The starting design was a helical minibinder of 94 residues, modelled against a largely helical surface of its target, a CBS domain-containing protein from Bacillaceae. All structures and binding effects described here were computed, and none was measured.

Target sequence: MLQQVNQFRDEIMSKEIGTLIIPKKNVIVIRSKWNLEQALNKLIESGWSSVPVLNDQNEVEGTISKTLILEHARLERVPFYHDFQRKLVHDSMQSHVPTLSEDTLLRYGIELLVDWPYLPIVNKQKKFSGILTRRSVLDYLLKVFYEEVNE

Starting design: SVKEEIEEIFTEKNKKRLKKYVKNPKEVSDDEKEAYELFILAALAIALENGLITKKEFKEIMKLFRKAQKGEDSDKNYRKVVKKLFKIFDRVLN

Predicted starting complex, target first:
Amino acid sequence: MLQQVNQFRDEIMSKEIGTLIIPKKNVIVIRSKWNLEQALNKLIESGWSSVPVLNDQNEVEGTISKTLILEHARLERVPFYHDFQRKLVHDSMQSHVPTLSEDTLLRYGIELLVDWPYLPIVNKQKKFSGILTRRSVLDYLLKVFYEEVNE
Amino acid sequence: SVKEEIEEIFTEKNKKRLKKYVKNPKEVSDDEKEAYELFILAALAIALENGLITKKEFKEIMKLFRKAQKGEDSDKNYRKVVKKLFKIFDRVLN
Repeated sequence: MLQQVNQFRDEIMSKEIGTLIIPKKNVIVIRSKWNLEQALNKLIESGWSSVPVLNDQNEVEGTISKTLILEHARLERVPFYHDFQRKLVHDSMQSHVPTLSEDTLLRYGIELLVDWPYLPIVNKQKKFSGILTRRSVLDYLLKVFYEEVNE
Repeated sequence: SVKEEIEEIFTEKNKKRLKKYVKNPKEVSDDEKEAYELFILAALAIALENGLITKKEFKEIMKLFRKAQKGEDSDKNYRKVVKKLFKIFDRVLN
């Protein structure tokens, strides 16, 4: 009984989010200096609704989505095809996304995932290493909870 | 402290979100449902870790949660889970 509680606590309270990320090699990313046409084409081709935006130093600057690109064009009162080659991802991206380090504990990542569908994750050098998604965390938690139920 | 752990997760914002969900579950998108499920599981982990529920109670709540995930009277079963969580945490916070 006491040993089971300690094991459950370790799997949740001591778990570092870096072990649960989708690694950068499997994540579509967009560069902040790309134009909006390049970004929109990449998002459409990949099927991703939102992706991280990186600078030339591979640091996270924000996220971009098809919705953000189209809303930016709508608010500017410009036919959305005419300016996409001139405007940059940096101008339309969400720059206030929380970014976490790989050694952040899972419980703190879960709190942010309530409001953010995914979070960009960085290594000790502040370089992009992957993303933490609600699905990856849910799948992990359900596995841990299922093991606890069957004991 | 246990109270501080609960207050970090069981904020007034998150309580309002859960209440909105149980009142109007058809108005909740699949993305919002994942967020609520994450919150429910985190709250259960805190409750079990801190001895606020027995292992028997934990198994009962998880049974309801799994039924809701599989589509078995989802609204009713999620509502039962949320009510049990509120009762547990109100006891600690008050």

The binder's third helix supplied much of the interface. Its Leu38 lay against target Leu113, Arg134, Val137 and Leu138, and its Leu41 against target Leu141, Leu142 and Phe145, while the far end of the helix reached target Phe8, Arg9 and Met13. From the fourth helix, binder Phe58 and Met62 covered target Phe145 and Val149. Salt bridges joined binder Glu5 to target Arg107, binder Lys13 and Arg17 to target Asp115, binder Glu34 to target Arg135, and binder Glu49 to target Arg9. Each round mutated the best design so far.

The first round introduced Glu34Asp, Leu44Phe and Ala45Leu, and predicted affinity worsened. Binder Asp34 kept the contacts of the glutamate, including its salt bridge. Binder Phe44, however, lost the leucine's contact with target Phe145, and binder Leu45 reached target Ile12 and Met13 while giving up Phe8. Two enlarged neighbours on the third helix may have fitted poorly, but the three effects could not be separated. The mutations were discarded.

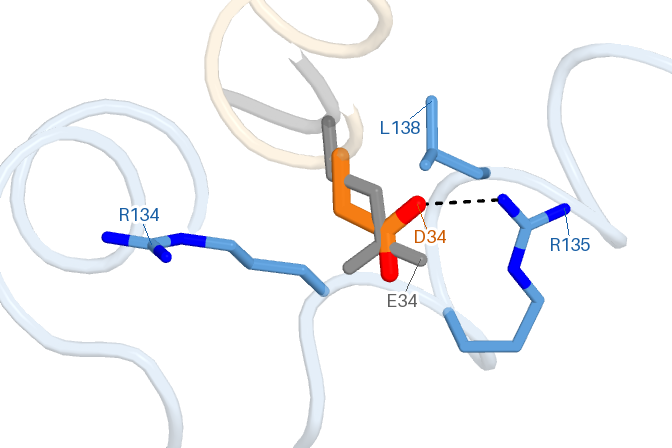
Glu34Asp is shown with the old side chain in gray, the new one in orange, and target Arg134, Arg135 and Leu138 in blue. Here and below, any dashes link polar atoms that lie close in one sampled model; only those that persist from model to model count as bonds in the text.

In the second round, Leu48Phe, Glu49Arg and Lys59Met were predicted to weaken binding. Binder Phe48 added contacts with target Val5 and Glu148, but binder Arg49 placed a positive charge beside target Arg9, where there had been a salt bridge. Binder Met59 lost the lysine's hydrogen bonds to the backbone of target Val149 and Glu151. These polar losses plausibly outweighed the added packing, and the starting design was retained.

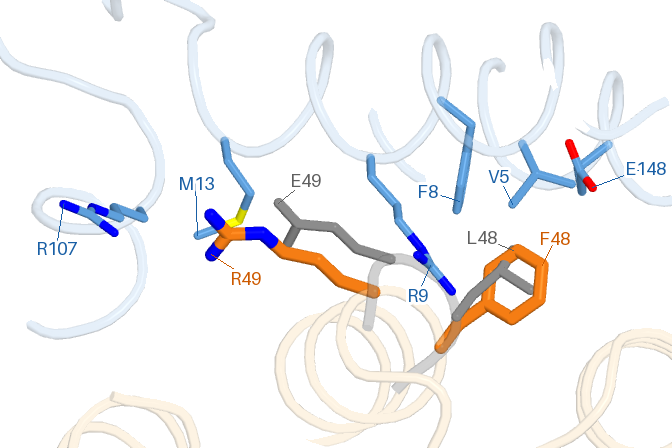
Glu49Arg and Leu48Phe are shown with target Val5, Phe8, Arg9, Met13, Arg107 and Glu148.

The Leu38His and Phe58Met variant of the third round performed far worse in the calculations than the best design so far and was dropped. It could not be placed reliably on the target, so its contacts were unknown. Both original side chains had rested on mostly hydrophobic patches. A polar histidine may have been ill suited to the patch around target Leu113 and Val137, and methionine may have replaced the ring beside target Phe145 poorly.

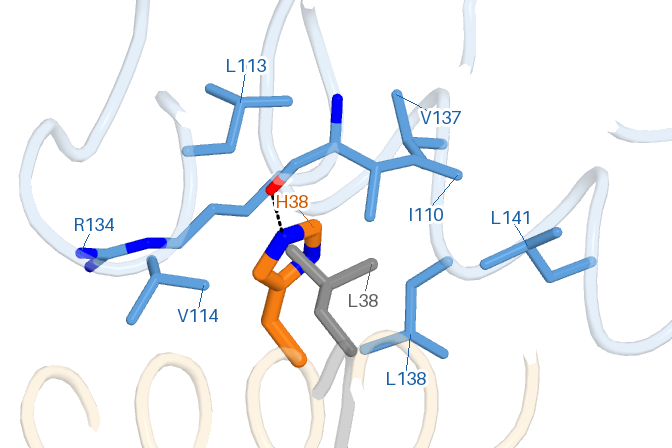
Leu38His is shown among target residues including Leu113, Arg134, Val137 and Leu138.

With Leu64Tyr, in the fourth round, predicted binding was essentially unaffected. Neither side chain at this position in the binder's fourth helix made a lasting contact with the target, which probably explained the tolerance. The salt bridge from binder Glu5 to target Arg107 disappeared without evident cost. The mutation was not kept.

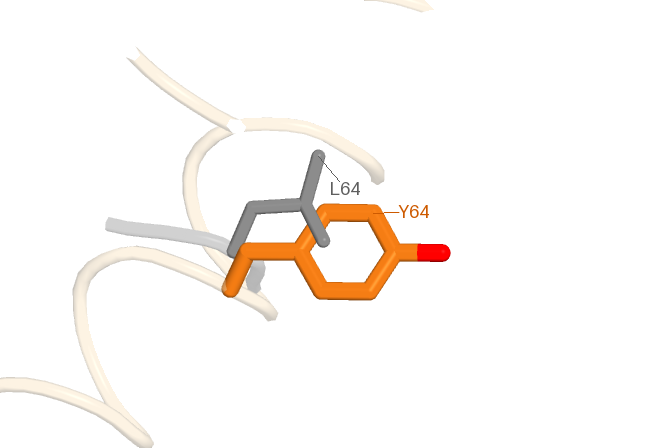
Leu64Tyr is shown with no target residue near enough to be drawn.

The fifth round introduced Lys13Arg and Leu41Asp, and predicted affinity fell sharply. No dependable model of the complex emerged. Arginine preserved the charge with which binder Lys13 had paired with target Asp115, whereas aspartate put a carboxylate where binder Leu41 had met target Leu141, Leu142 and Phe145. Burying a charge among nonpolar groups is costly, making Leu41Asp the likelier cause, although it was not tested alone. Both mutations were rejected.

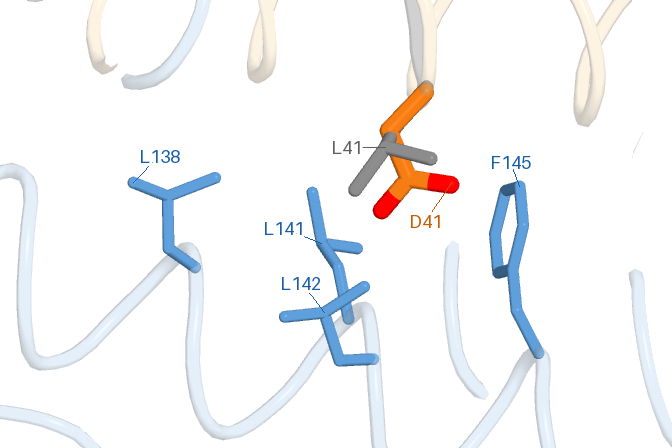
Leu41Asp is shown with the variant laid onto the earlier design's pose, beside target Leu138, Leu141, Leu142 and Phe145.

In the sixth round, Lys59Asp was predicted to weaken binding greatly. This single change left the binder's placement uncertain and was discarded. The lysine had donated hydrogen bonds to the backbone of target Val149 and Glu151. Aspartate is shorter, cannot ordinarily donate such bonds, and was probably repelled by target Glu148 and Glu151. That reading also fitted the milder setback of the variant with neutral methionine here.

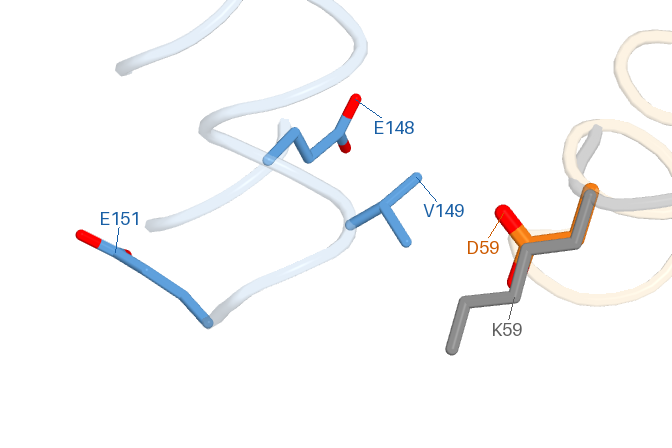
Lys59Asp is shown with target Glu148, Val149 and Glu151.

The seventh variant, carrying Glu37Ile and Glu49Tyr, performed better in the calculations than the best design so far. Binder Ile37 settled against target Leu138, which the glutamate had only grazed. Binder Tyr49 gave up the salt bridge to target Arg9 but stayed in contact with Arg9 and Met13 and added Phe8. Wider nonpolar coverage at one or both sites appeared to outweigh the lost charge pair. Both mutations were carried forward.

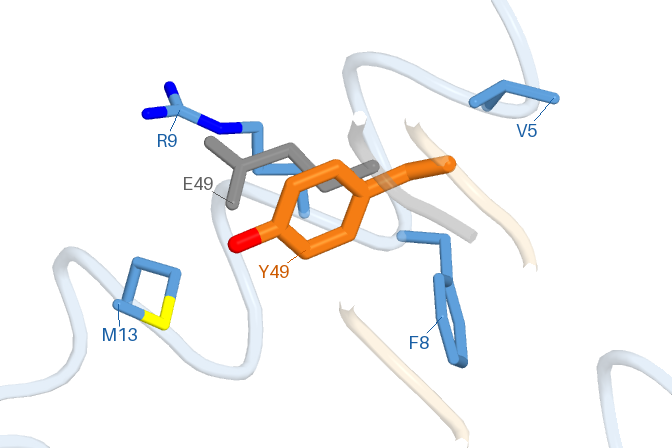
Glu49Tyr is shown with target Val5, Phe8, Arg9 and Met13.

With Leu41Val and Gln69Glu, in the eighth round, predicted binding suffered severely, and no reliable binding geometry was found. Binder Gln69 had by then only brushed target Leu142 and Tyr146, whereas binder Leu41 was central. Valine is nonpolar but shorter than leucine and less favorable in a helix, so position 41 may have needed leucine's shape as well as its hydrophobicity. An effect of the new charge at position 69 could not be excluded. Neither mutation was kept.

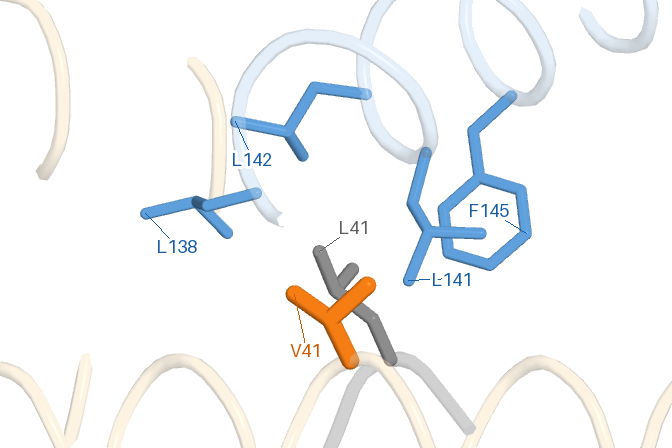
Leu41Val is shown with target Leu138, Leu141, Leu142 and Phe145.

The ninth round introduced Arg17Glu and Phe39Tyr, and predicted affinity worsened greatly. Binder Arg17, in the second helix, had lain against target Val114 and paired with Asp115, and the glutamate did neither. Binder position 39 had no stable target contact with either ring. Reversing the charge beside an acidic target residue was the more evident explanation, though the tyrosine might also have disturbed the binder itself. The variant was set aside.

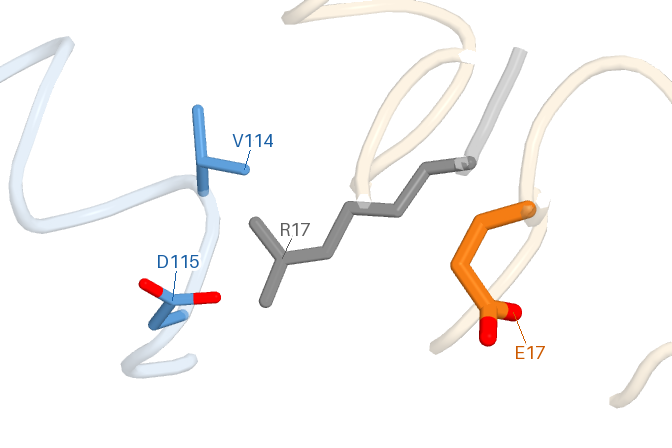
Arg17Glu is shown with target Val114 and Asp115.

In the tenth round, Glu34Gln was predicted to leave binding about unchanged. In the model of the best design so far, binder Glu34 simply rested against target Arg134, and the similarly sized glutamine did the same. The negative charge therefore seemed dispensable in this setting. Glutamate was retained.

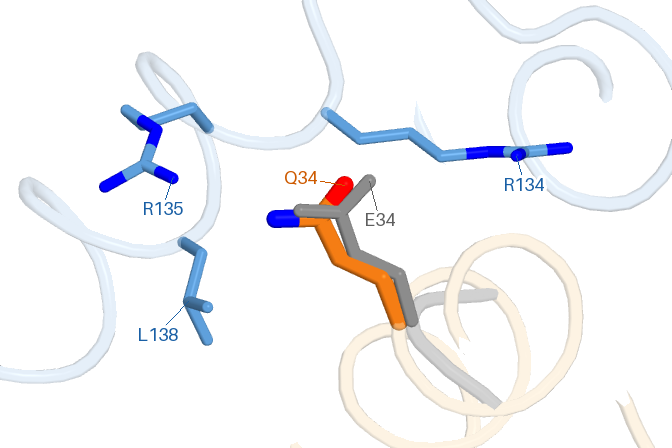
Glu34Gln is shown with target Arg134, Arg135 and Leu138.

The Tyr49Ile variant of the eleventh round was computed to perform on par with the best design so far. Binder Ile49 kept the contacts with target Phe8, Arg9 and Met13, and added one with Ile12 and a backbone hydrogen bond to Arg9. These additions brought no clear benefit, but the result suggested that an aromatic ring was not required. Tyrosine stayed for the next round.

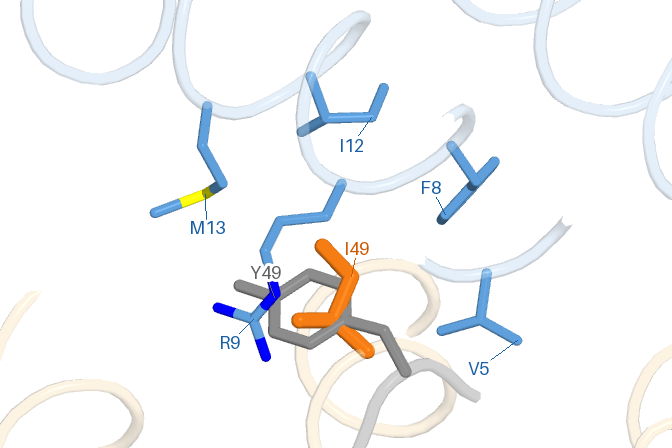
Tyr49Ile is shown with target Val5, Phe8, Arg9, Ile12 and Met13.

With Glu8Arg, in the twelfth round, predicted binding improved. Binder Glu8, in the first helix, had held a negative charge close to target Glu111. The arginine made only slight contact with that residue in this model, so the gain probably came from replacing repulsion with attraction more than from packing. The mutation was carried forward.

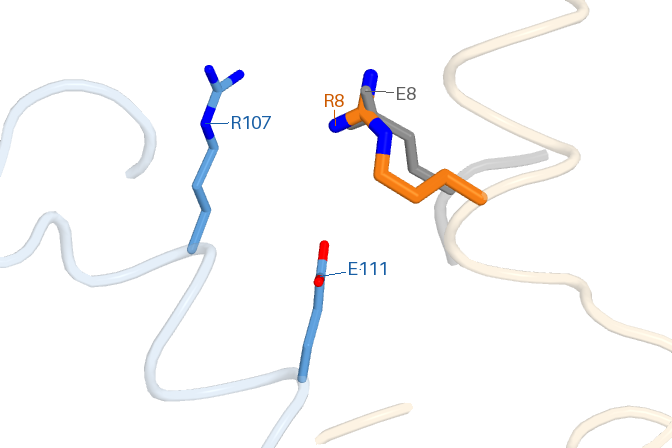
Glu8Arg is shown with target Arg107 and Glu111.

The thirteenth round introduced Ile9Ala, and predicted affinity worsened. Binder Ile9 had only skimmed target Glu111, and alanine made no consistent contact. So small a change at the interface did not explain the result, although the isoleucine may have supported the binder's own fold. It was retained.

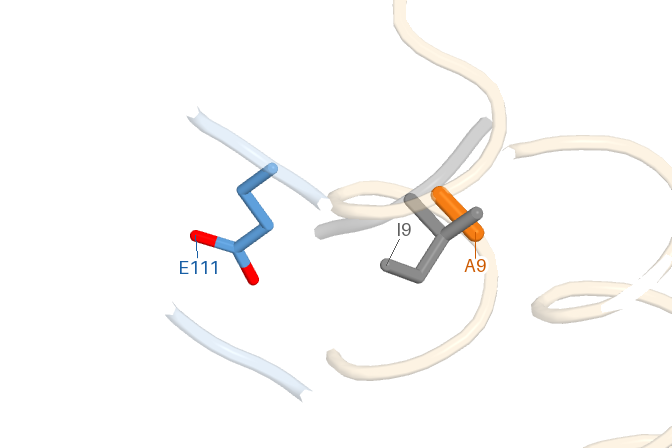
Ile9Ala is shown with target Glu111.

In the fourteenth round, Arg66Ser was predicted to leave binding much as it was. Both side chains at this position in the binder's fourth helix touched target Tyr146, suggesting that neither the length nor the charge of arginine mattered much there. The mutation was not adopted.

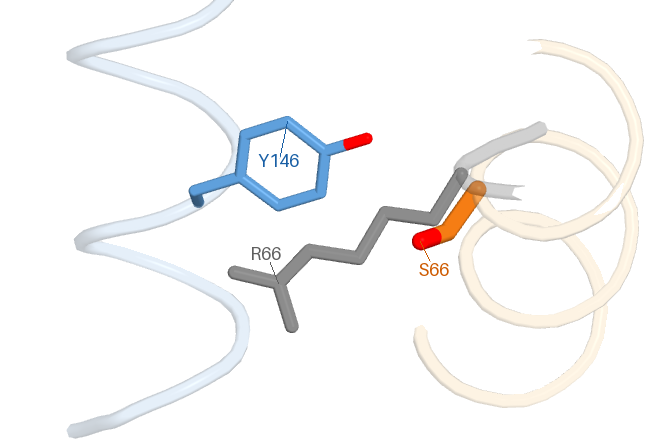
Arg66Ser is shown with target Tyr146.

The fifteenth variant, combining Glu27Gly, Phe39Ile and Tyr49Ile, performed far better in the calculations than the best design so far. Binder Ile39 engaged target Val114, which the phenylalanine had not done, and binder Ile49 again reached target Ile12. Binder Arg8 also gained contact with target Tyr108. Binder position 27, in a loop, had no persistent target contact before or after, though glycine may have eased the loop's conformation. Because Tyr49Ile alone had been neutral, the gain probably depended on one or both of the other mutations, or on the combination. All three were carried forward.

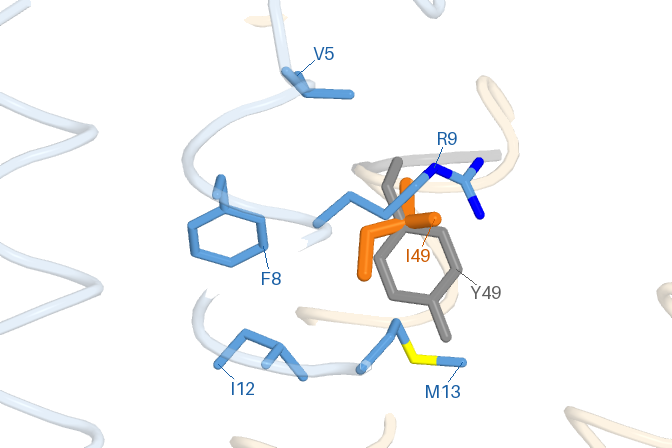
Tyr49Ile, one of this round's three mutations, is shown with target Val5, Phe8, Arg9, Ile12 and Met13.

With Leu44Met and Ile49Ala, in the sixteenth round, predicted binding suffered. Binder Met44 still met target Phe145, but binder Ala49 no longer reached target Ile12 or Met13, and binder Lys59 lost its hydrogen bond to the backbone of target Val149. New polar contacts from binder Glu5 and Asn50 to target Arg9 evidently did not compensate. Reduced nonpolar coverage at position 49 was a plausible cause, though it was not isolated, and both mutations were dropped.

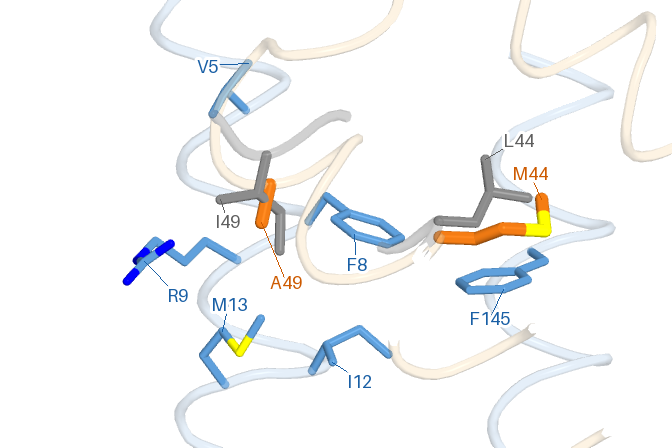
Ile49Ala and Leu44Met are shown with target Val5, Phe8, Arg9, Ile12, Met13 and Phe145.

The seventeenth round introduced Glu34Ile, Leu38Tyr and Arg66Lys, and predicted affinity fell steeply. Binder Ile34 lacked the salt bridge to target Arg135 that glutamate made in the best design so far, and binder Lys66 scarcely reached target Tyr146. Binder Tyr38 left target Leu138 for Ile110 and Val114, forming a hydrogen bond to the backbone of Ile110. Links from binder Lys13 to target Asp115 and from binder Asp31 to target Arg134 were also lost. Since positions 34 and 66 had each tolerated another substitution, the bulky tyrosine was the likeliest source of disruption, but this remained an inference. The variant was rejected.

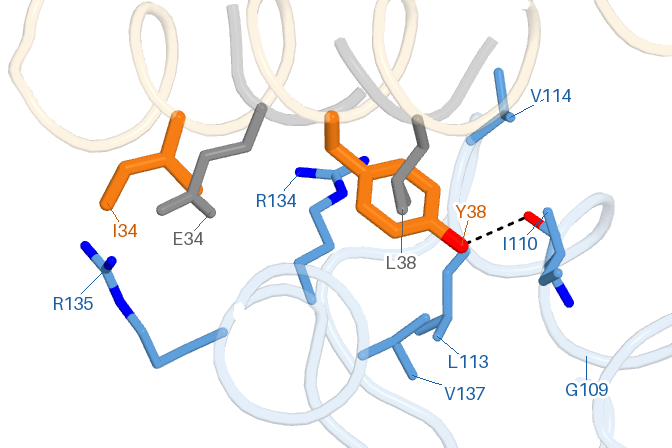
Leu38Tyr and Glu34Ile are shown with target residues including Ile110, Leu113, Val114, Arg134, Arg135 and Val137.

The best design overall was that of the fifteenth round. It differed from the start by Glu8Arg, Glu27Gly, Glu37Ile, Phe39Ile and Glu49Ile and was predicted to bind far better. Its interface was modelled with confidence and included a salt bridge from binder Arg8 to target Glu111.

Final design: SVKEEIERIFTEKNKKRLKKYVKNPKGVSDDEKEAYILIILAALAIALINGLITKKEFKEIMKLFRKAQKGEDSDKNYRKVVKKLFKIFDRVLN

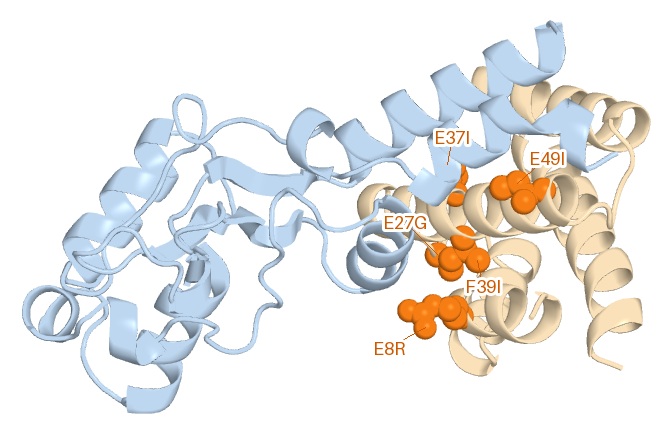
The final complex is shown with the target in pale blue, the binder in pale orange, and side chains that differ from the start as orange spheres.

Overall, the predictions favored a hydrophobic helical face centered on binder Leu38 and Leu41, with binder Leu44, Ala45, Phe58 and Met62 gathered around target Phe145. Every variant that replaced either central leucine fared far worse, although each carried other mutations. The favored design extended this face with isoleucines at binder positions 37 and 39, against target Leu138 and Val114, and a sizeable uncharged side chain at position 49, where isoleucine or tyrosine covered target Phe8 and Met13.

Around that face, the predictions favored positive side chains opposite the target's acidic groups: binder Arg8 by target Glu111, binder Lys13 and Arg17 by target Asp115, and binder Lys59 at the target's C-terminal end. Binder positions 34, 64 and 66 tolerated glutamine, tyrosine and serine, respectively. The predictions disfavored acidic residues at binder positions 8 and 59 and alanine at 9. On the less direct evidence of combined mutations, they also disfavored an acid at 17, arginine or alanine at 49, extra bulk at 44 and 45, and polar or differently sized replacements for the two central leucines.